Mutating a minibinder against signal peptidase I

The binder covered a largely hydrophobic patch of strands, edged by loops and arginines, on signal peptidase I from Micrococcales.

Target: MTVGDEATVLWLTRVEGRSMEPTLHPGLLVPTRALGPRAALRRGDVVVAEPRGLGRRVVKRVVGLPGERLTFDGGRVAVDGAALDEPYATASTYRGELLVPAGAFVLLGDNRDASEDARSWPSPFVARAEIVGRLLGRRRRRAAPPSDVSAVGGAARPR

Starting binder: MYTYKVEVYKRGEKEPIYTSTISAEDPEEAFEKLVFEAQDLFPKYVDDALPDGSKAREDGLIIKLIAPNGELKLIVVIRRISQ

Predicted structure:
């Protein structure tokens, strides 16, 4: 007897819009794991969120964690003063600073200047409870399938 | 890295409408690869179907996809086979 029955809630998320290109292209179906209220999130997770006040679901990457200071300098992000290695991200002209509250996250699209996210939302911070799923698979650290998305050359990503 | 047999069945069908052999580290990764390699199969069902539940084991995964009205549409069966 292997591990007994383990209930896992999975769905398929259809990627809409271009905000996660080239990591995820519009129309792509991605398996998604439902997140319970105490599930941990890690920097670099690609998540499905329902930010209060937007009235829609979004797919974005977790870049800022609770309590962190983020600075944006023309396509570079620093976390608490330390440069973040973002091989998945496209070039950006955005400049700014965000101090992430306790219990909240900053979500960005990989297609930086084509993404409406924390840098442009009226409320930049997404509470943990508003993050409802995590996209599965190696695309957090690996290229998407060659025929549907460009390889994103992250450090740990297999080509 | 293991080898998984994947099968997709329509509700009530004895024969799978899709089969493949997928190399993956675990059944969840095998499911991800299945969805990507068979992207054309799933669009007919995904917008109309929601997971009813999945049963995960160390060596396998079963996923039922149901329509919003509760009707079962597809069963995905993934199981590790010997290498």

The binder's first two helices lay across target L10, L12 and L28–P31, while its following loop ran alongside target T8–R14. Every structure and outcome here was computed by a model, with nothing measured in an assay. All mutations were in the binder, and each variant was compared with the template, the best design up to that point.

1. Within the binder, P43K increased the predicted affinity. Proline in helix 2 had rested against target L29; lysine kept that contact and added a hydrogen bond to the backbone of target G27. That bond, which proline cannot donate, plausibly explained the gain, although binder S54 lost its packing against target T8. The variant became the template.

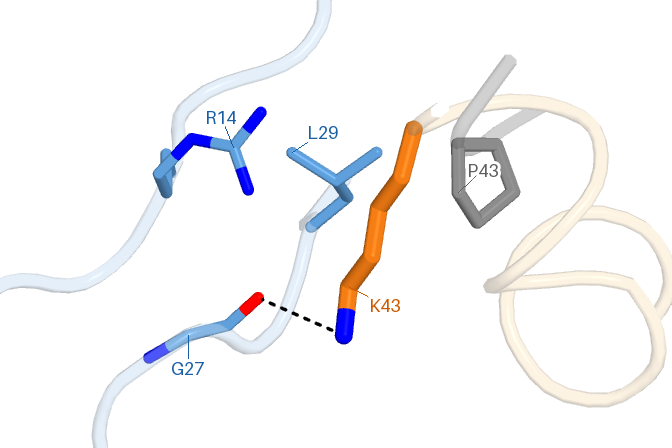
P43K near target R14, G27 and L29, with the old side chain gray, the new one orange and target residues blue. In every panel, a dashed line is a polar contact in that particular model; the discussion ignores those that don't recur across predictions.

2. Against the template, F31Q was predicted to be the weaker binder and was dropped. The helix 1 phenylalanine had lain against target L10, L12 and P31, whereas glutamine reached only P31. A smaller, polar side chain presumably covered this greasy surface poorly.

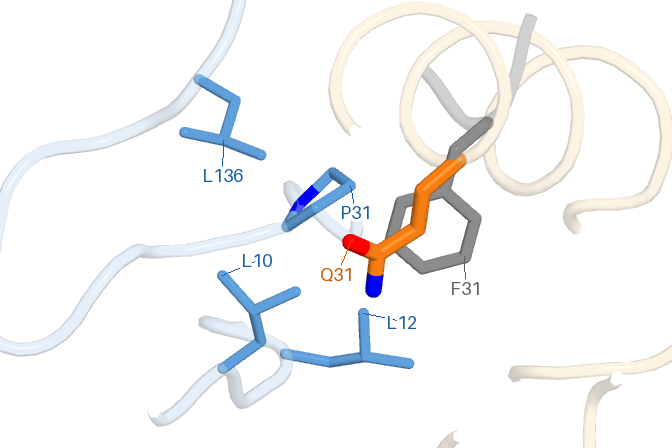
F31Q with target L10, L12, P31 and L136.

3. K43R made no real difference to predicted binding, so lysine stayed. Arginine reproduced both the hydrogen bond to target G27 and the contact with L29, suggesting that either long, basic side chain could serve.

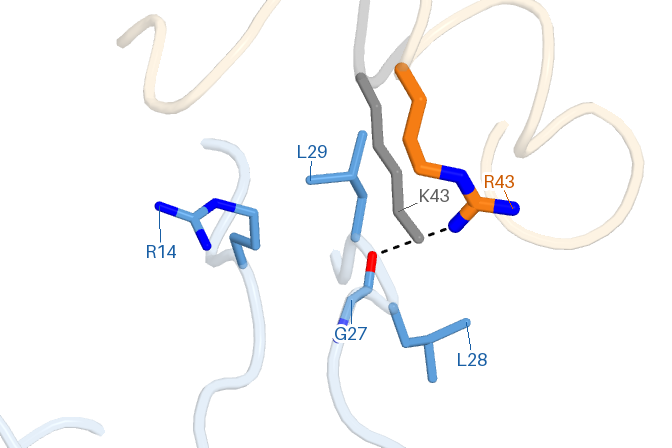
K43R with target R14, G27, L28 and L29.

4. For K43Y, the computed verdict was unfavorable, and the template stood. Tyrosine leaned against target R14 and L29 but gave up the bond to G27. Like proline, it offered packing without that bond, which probably explained why both trailed lysine.

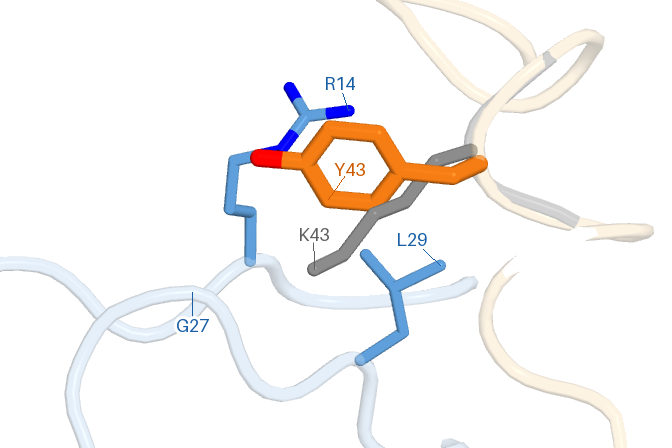
K43Y beside target R14, G27 and L29.

5. Q39L sharply decreased the predicted affinity and was discarded. In helix 2, glutamine had nestled against target L28 and L29 while hydrogen-bonding to the L29 backbone. Leucine's side chain cannot make that bond, but the variant could not be placed reliably on the target, so its contacts remained unknown.

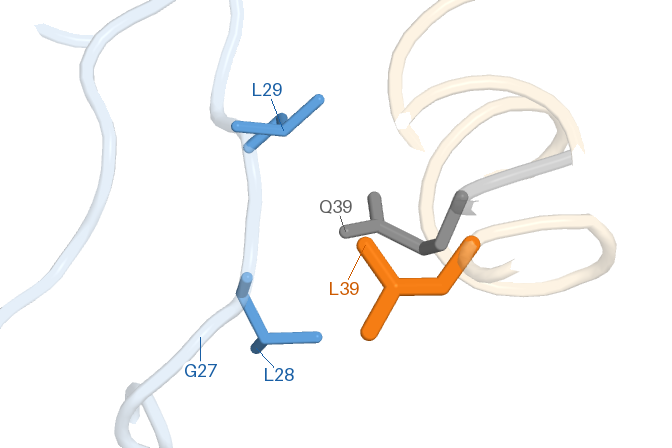
Q39L with target G27, L28 and L29.

6. The A49S variant was predicted to bind more strongly than the template and replaced it. Alanine in the loop had only grazed target W11 and L12. Serine paired backbone to backbone with L12 and also reached the L12 backbone with its hydroxyl, apparently fastening the loop to the strand's edge.

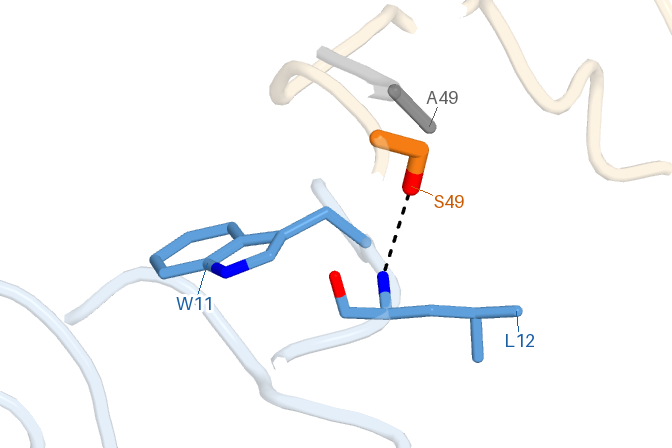
A49S beside target W11 and L12.

7. F36Y left modelled binding essentially unchanged and was not kept. In this template the helix 1 phenylalanine had no consistent target contact. Tyrosine settled against target L28 and P31, but the extra packing brought no evident benefit.

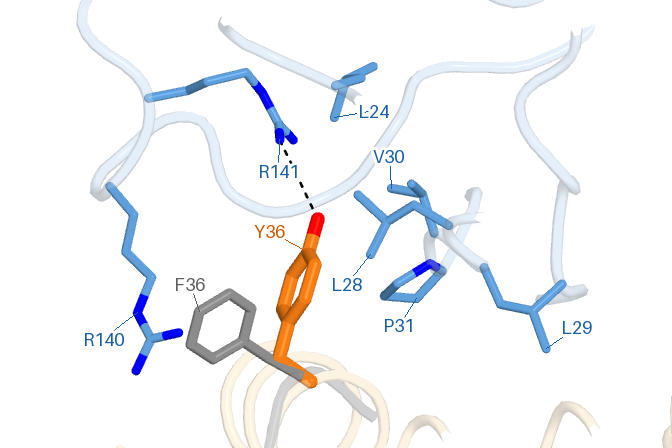
F36Y amid target L24, L28–P31, R140 and R141.

8. For E28I/A38Q/K64P, the prediction was favorable, and all three mutations entered the template. In helix 1, E28 surrendered its salt bridge with target R33, and isoleucine merely brushed target T8, L10, R33 and L136. Neither loop position 38 nor strand position 64 engaged the target steadily, before or after. Binder E32 also lost its hold on target G137, and binder V35 its contact with target L29. The contacts did not explain the gain, and no single mutation could be credited.

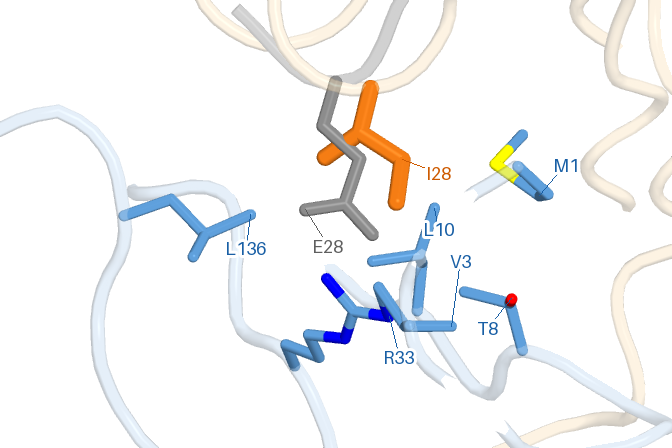
E28I with target M1, V3, T8, L10, R33 and L136.

9. S54Y lowered the computed affinity, so serine stayed. Both residues made the same backbone-to-backbone hydrogen bond with target T8, and binder V35 and F36 even gained contacts with target L29 and L28, respectively. The ring may have suited the loop poorly, but the contacts gave no clear reason.

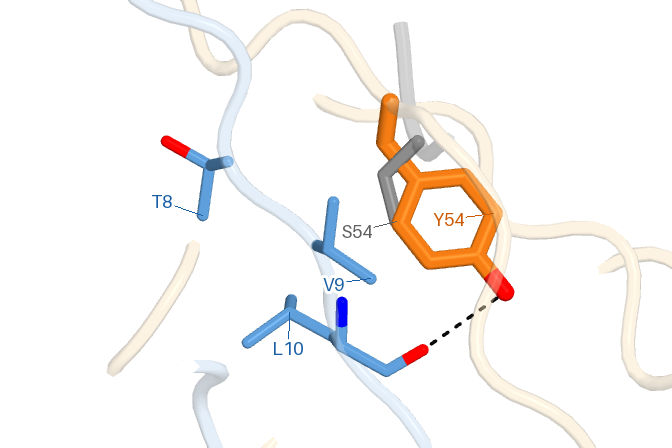
S54Y alongside target T8, V9 and L10.

10. F31M/S49N/S54N was predicted to be a far weaker binder and was abandoned. Methionine only skimmed target L12 and P31, where phenylalanine had been seated against these and L10. N49 lay against target W11 but lost serine's bonds to L12, while N54 lost the backbone pairing with target T8. Binder L61 also slipped off target L10. Both the hydrophobic contact and the loop's attachment appeared to suffer, though their shares could not be separated.

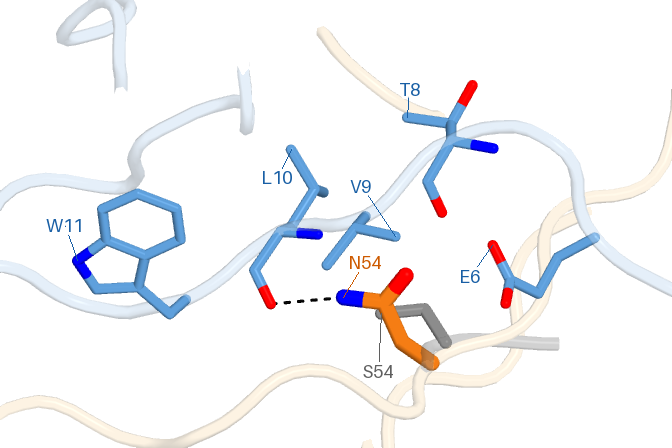
S54N with target E6, T8, V9, L10 and W11.

11. D52N made predicted binding neither stronger nor weaker and was not retained. This loop residue only glanced off the target around V9 and L10 in either form, so its charge seemed to matter little.

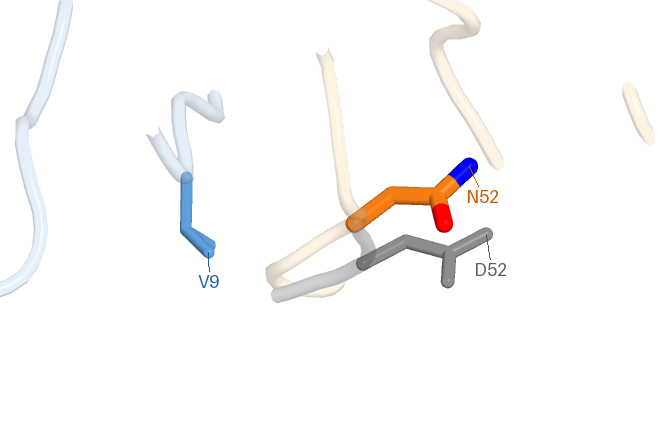
D52N near target V9.

12. The computed verdict on I63V was neutral, and isoleucine remained. From strand 4, valine still reached target L10, suggesting that the contact could spare a carbon.

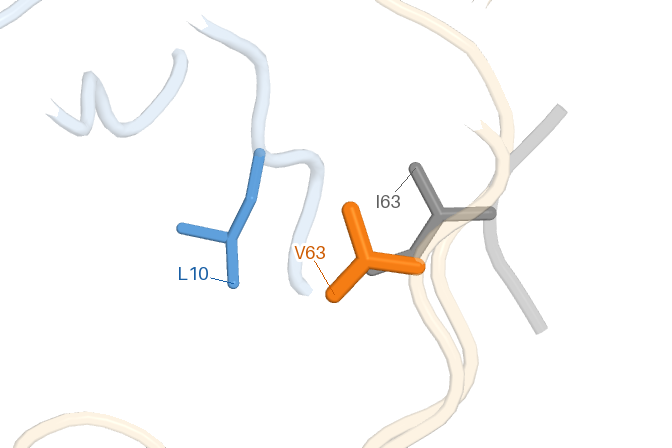
I63V beside target L10.

13. Q39L, now in the newer template, greatly reduced the predicted affinity and was again rejected. Leucine preserved the packing against target L28 and L29 but lacked the hydrogen bond to the L29 backbone. Elsewhere, binder F36 left target P31, and binder K33 came near the similarly charged target R138. The missing bond was the likeliest cause, since covering a backbone polar group without giving it a partner is costly.

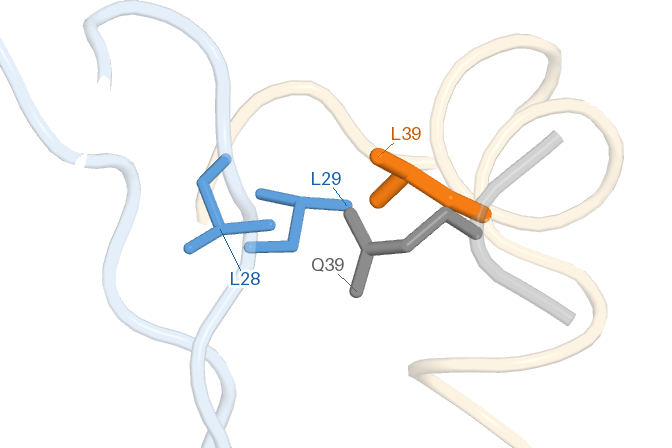
Q39L with target L28 and L29.

14. Relative to the template, F42A was expected to bind more weakly and was set aside. The helix 2 ring had pressed against target L12, whereas alanine scarcely reached L12 or L29. Binder E32 gained a contact with target P31, which apparently did not make up for the lost hydrophobic cover.

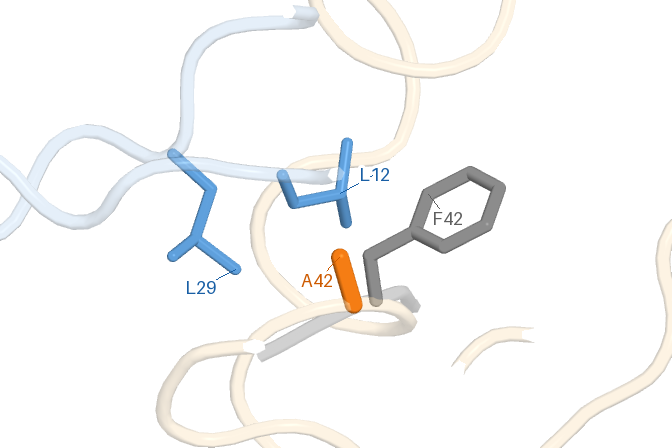
F42A with target L12 and L29.

15. D47S/G53P/I63V left predicted binding about level, and the template was unchanged. In the loop, D47 had lain against target R14 and formed a salt bridge with it; serine instead hydrogen-bonded to R14 through its own backbone. Position 53 stayed at the fringe near target T8, and V63 kept the contact with target L10. The salt bridge looked dispensable in this combination, although offsetting effects could not be excluded.

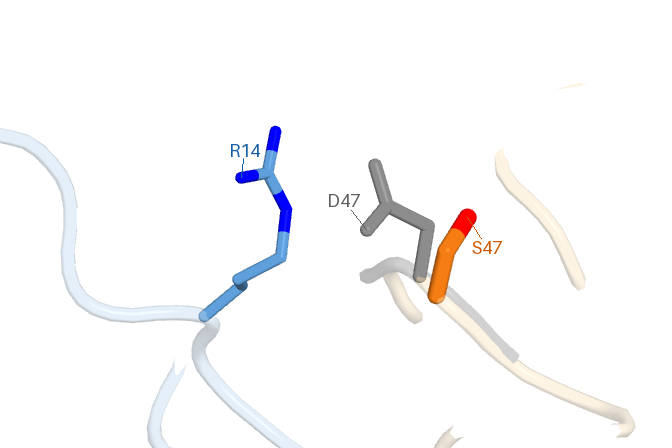
D47S beside target R14.

16. For Q39V, the prediction was strongly unfavorable, so glutamine stayed. The short, branched valine made only slight contact with target L28 and L29 and could not bond to the L29 backbone. As with leucine, a hydrophobic side chain seemed no substitute for the amide.

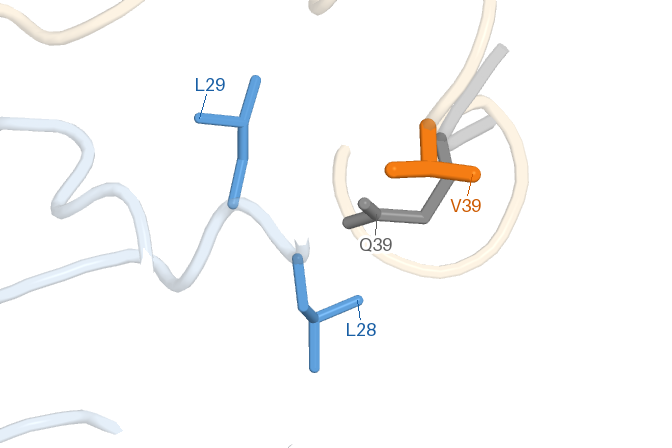
Q39V with target L28 and L29.

17. L50W did not appreciably alter the predicted affinity and was not adopted. Leucine and tryptophan alike only grazed target W11, so the added bulk at this loop position apparently found nothing to grip.

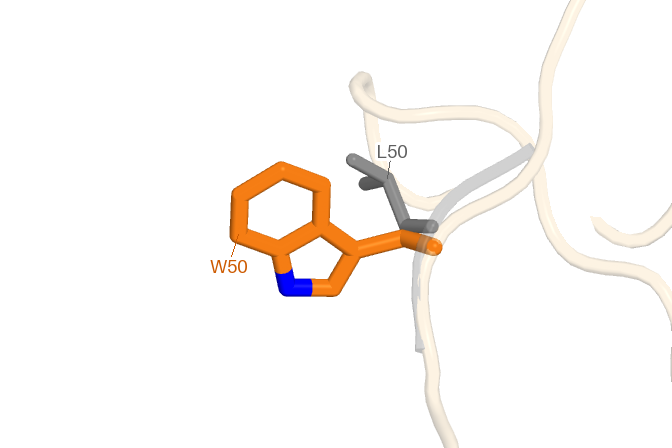
L50W, with no target residue close enough to be drawn.

The best design was the template established by variant 8, carrying E28I/A38Q/P43K/A49S/K64P. It was predicted to bind far better than the starting design, with a confidently modelled interface.

Final binder: MYTYKVEVYKRGEKEPIYTSTISAEDPIEAFEKLVFEQQDLFKKYVDDSLPDGSKAREDGLIIPLIAPNGELKLIVVIRRISQ

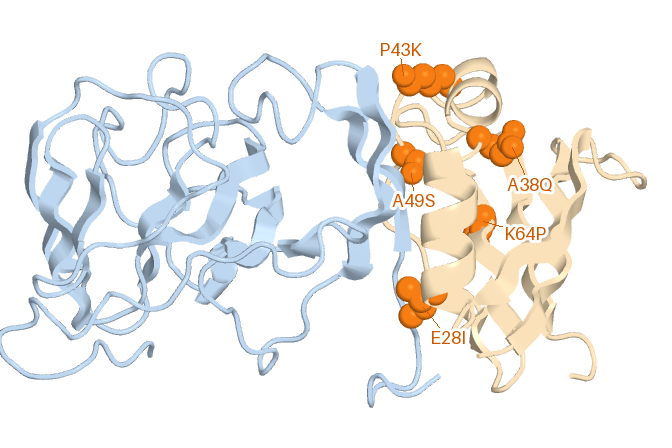
The final complex, with the target pale blue, the binder pale orange and side chains that differ from the start as orange spheres.

On this target, the predictions favored hydrophobic cover combined with hydrogen bonds to exposed backbone. Binder F31 and F42 supplied large aromatic rings over target L10, L12 and P31, supported by binder V35, L61, I63 and L65. Binder Q39 was especially sensitive and called for an amide able to reach the target L29 backbone. The loop was best served by small serines at 49 and 54, paired with target L12 and T8. Binder position 43 preferred lysine or arginine, probably for reaching target G27, although that bond was not evident in the final model.

The changes to avoid were leucine or valine at binder position 39, glutamine at 31, alanine at 42, proline or tyrosine at 43, and tyrosine at 54. Salt bridges to target R14 and R33 appeared negotiable, though they were removed only alongside other mutations, and the substitutions tried at binder positions 36, 50, 52 and 63 made little predicted difference.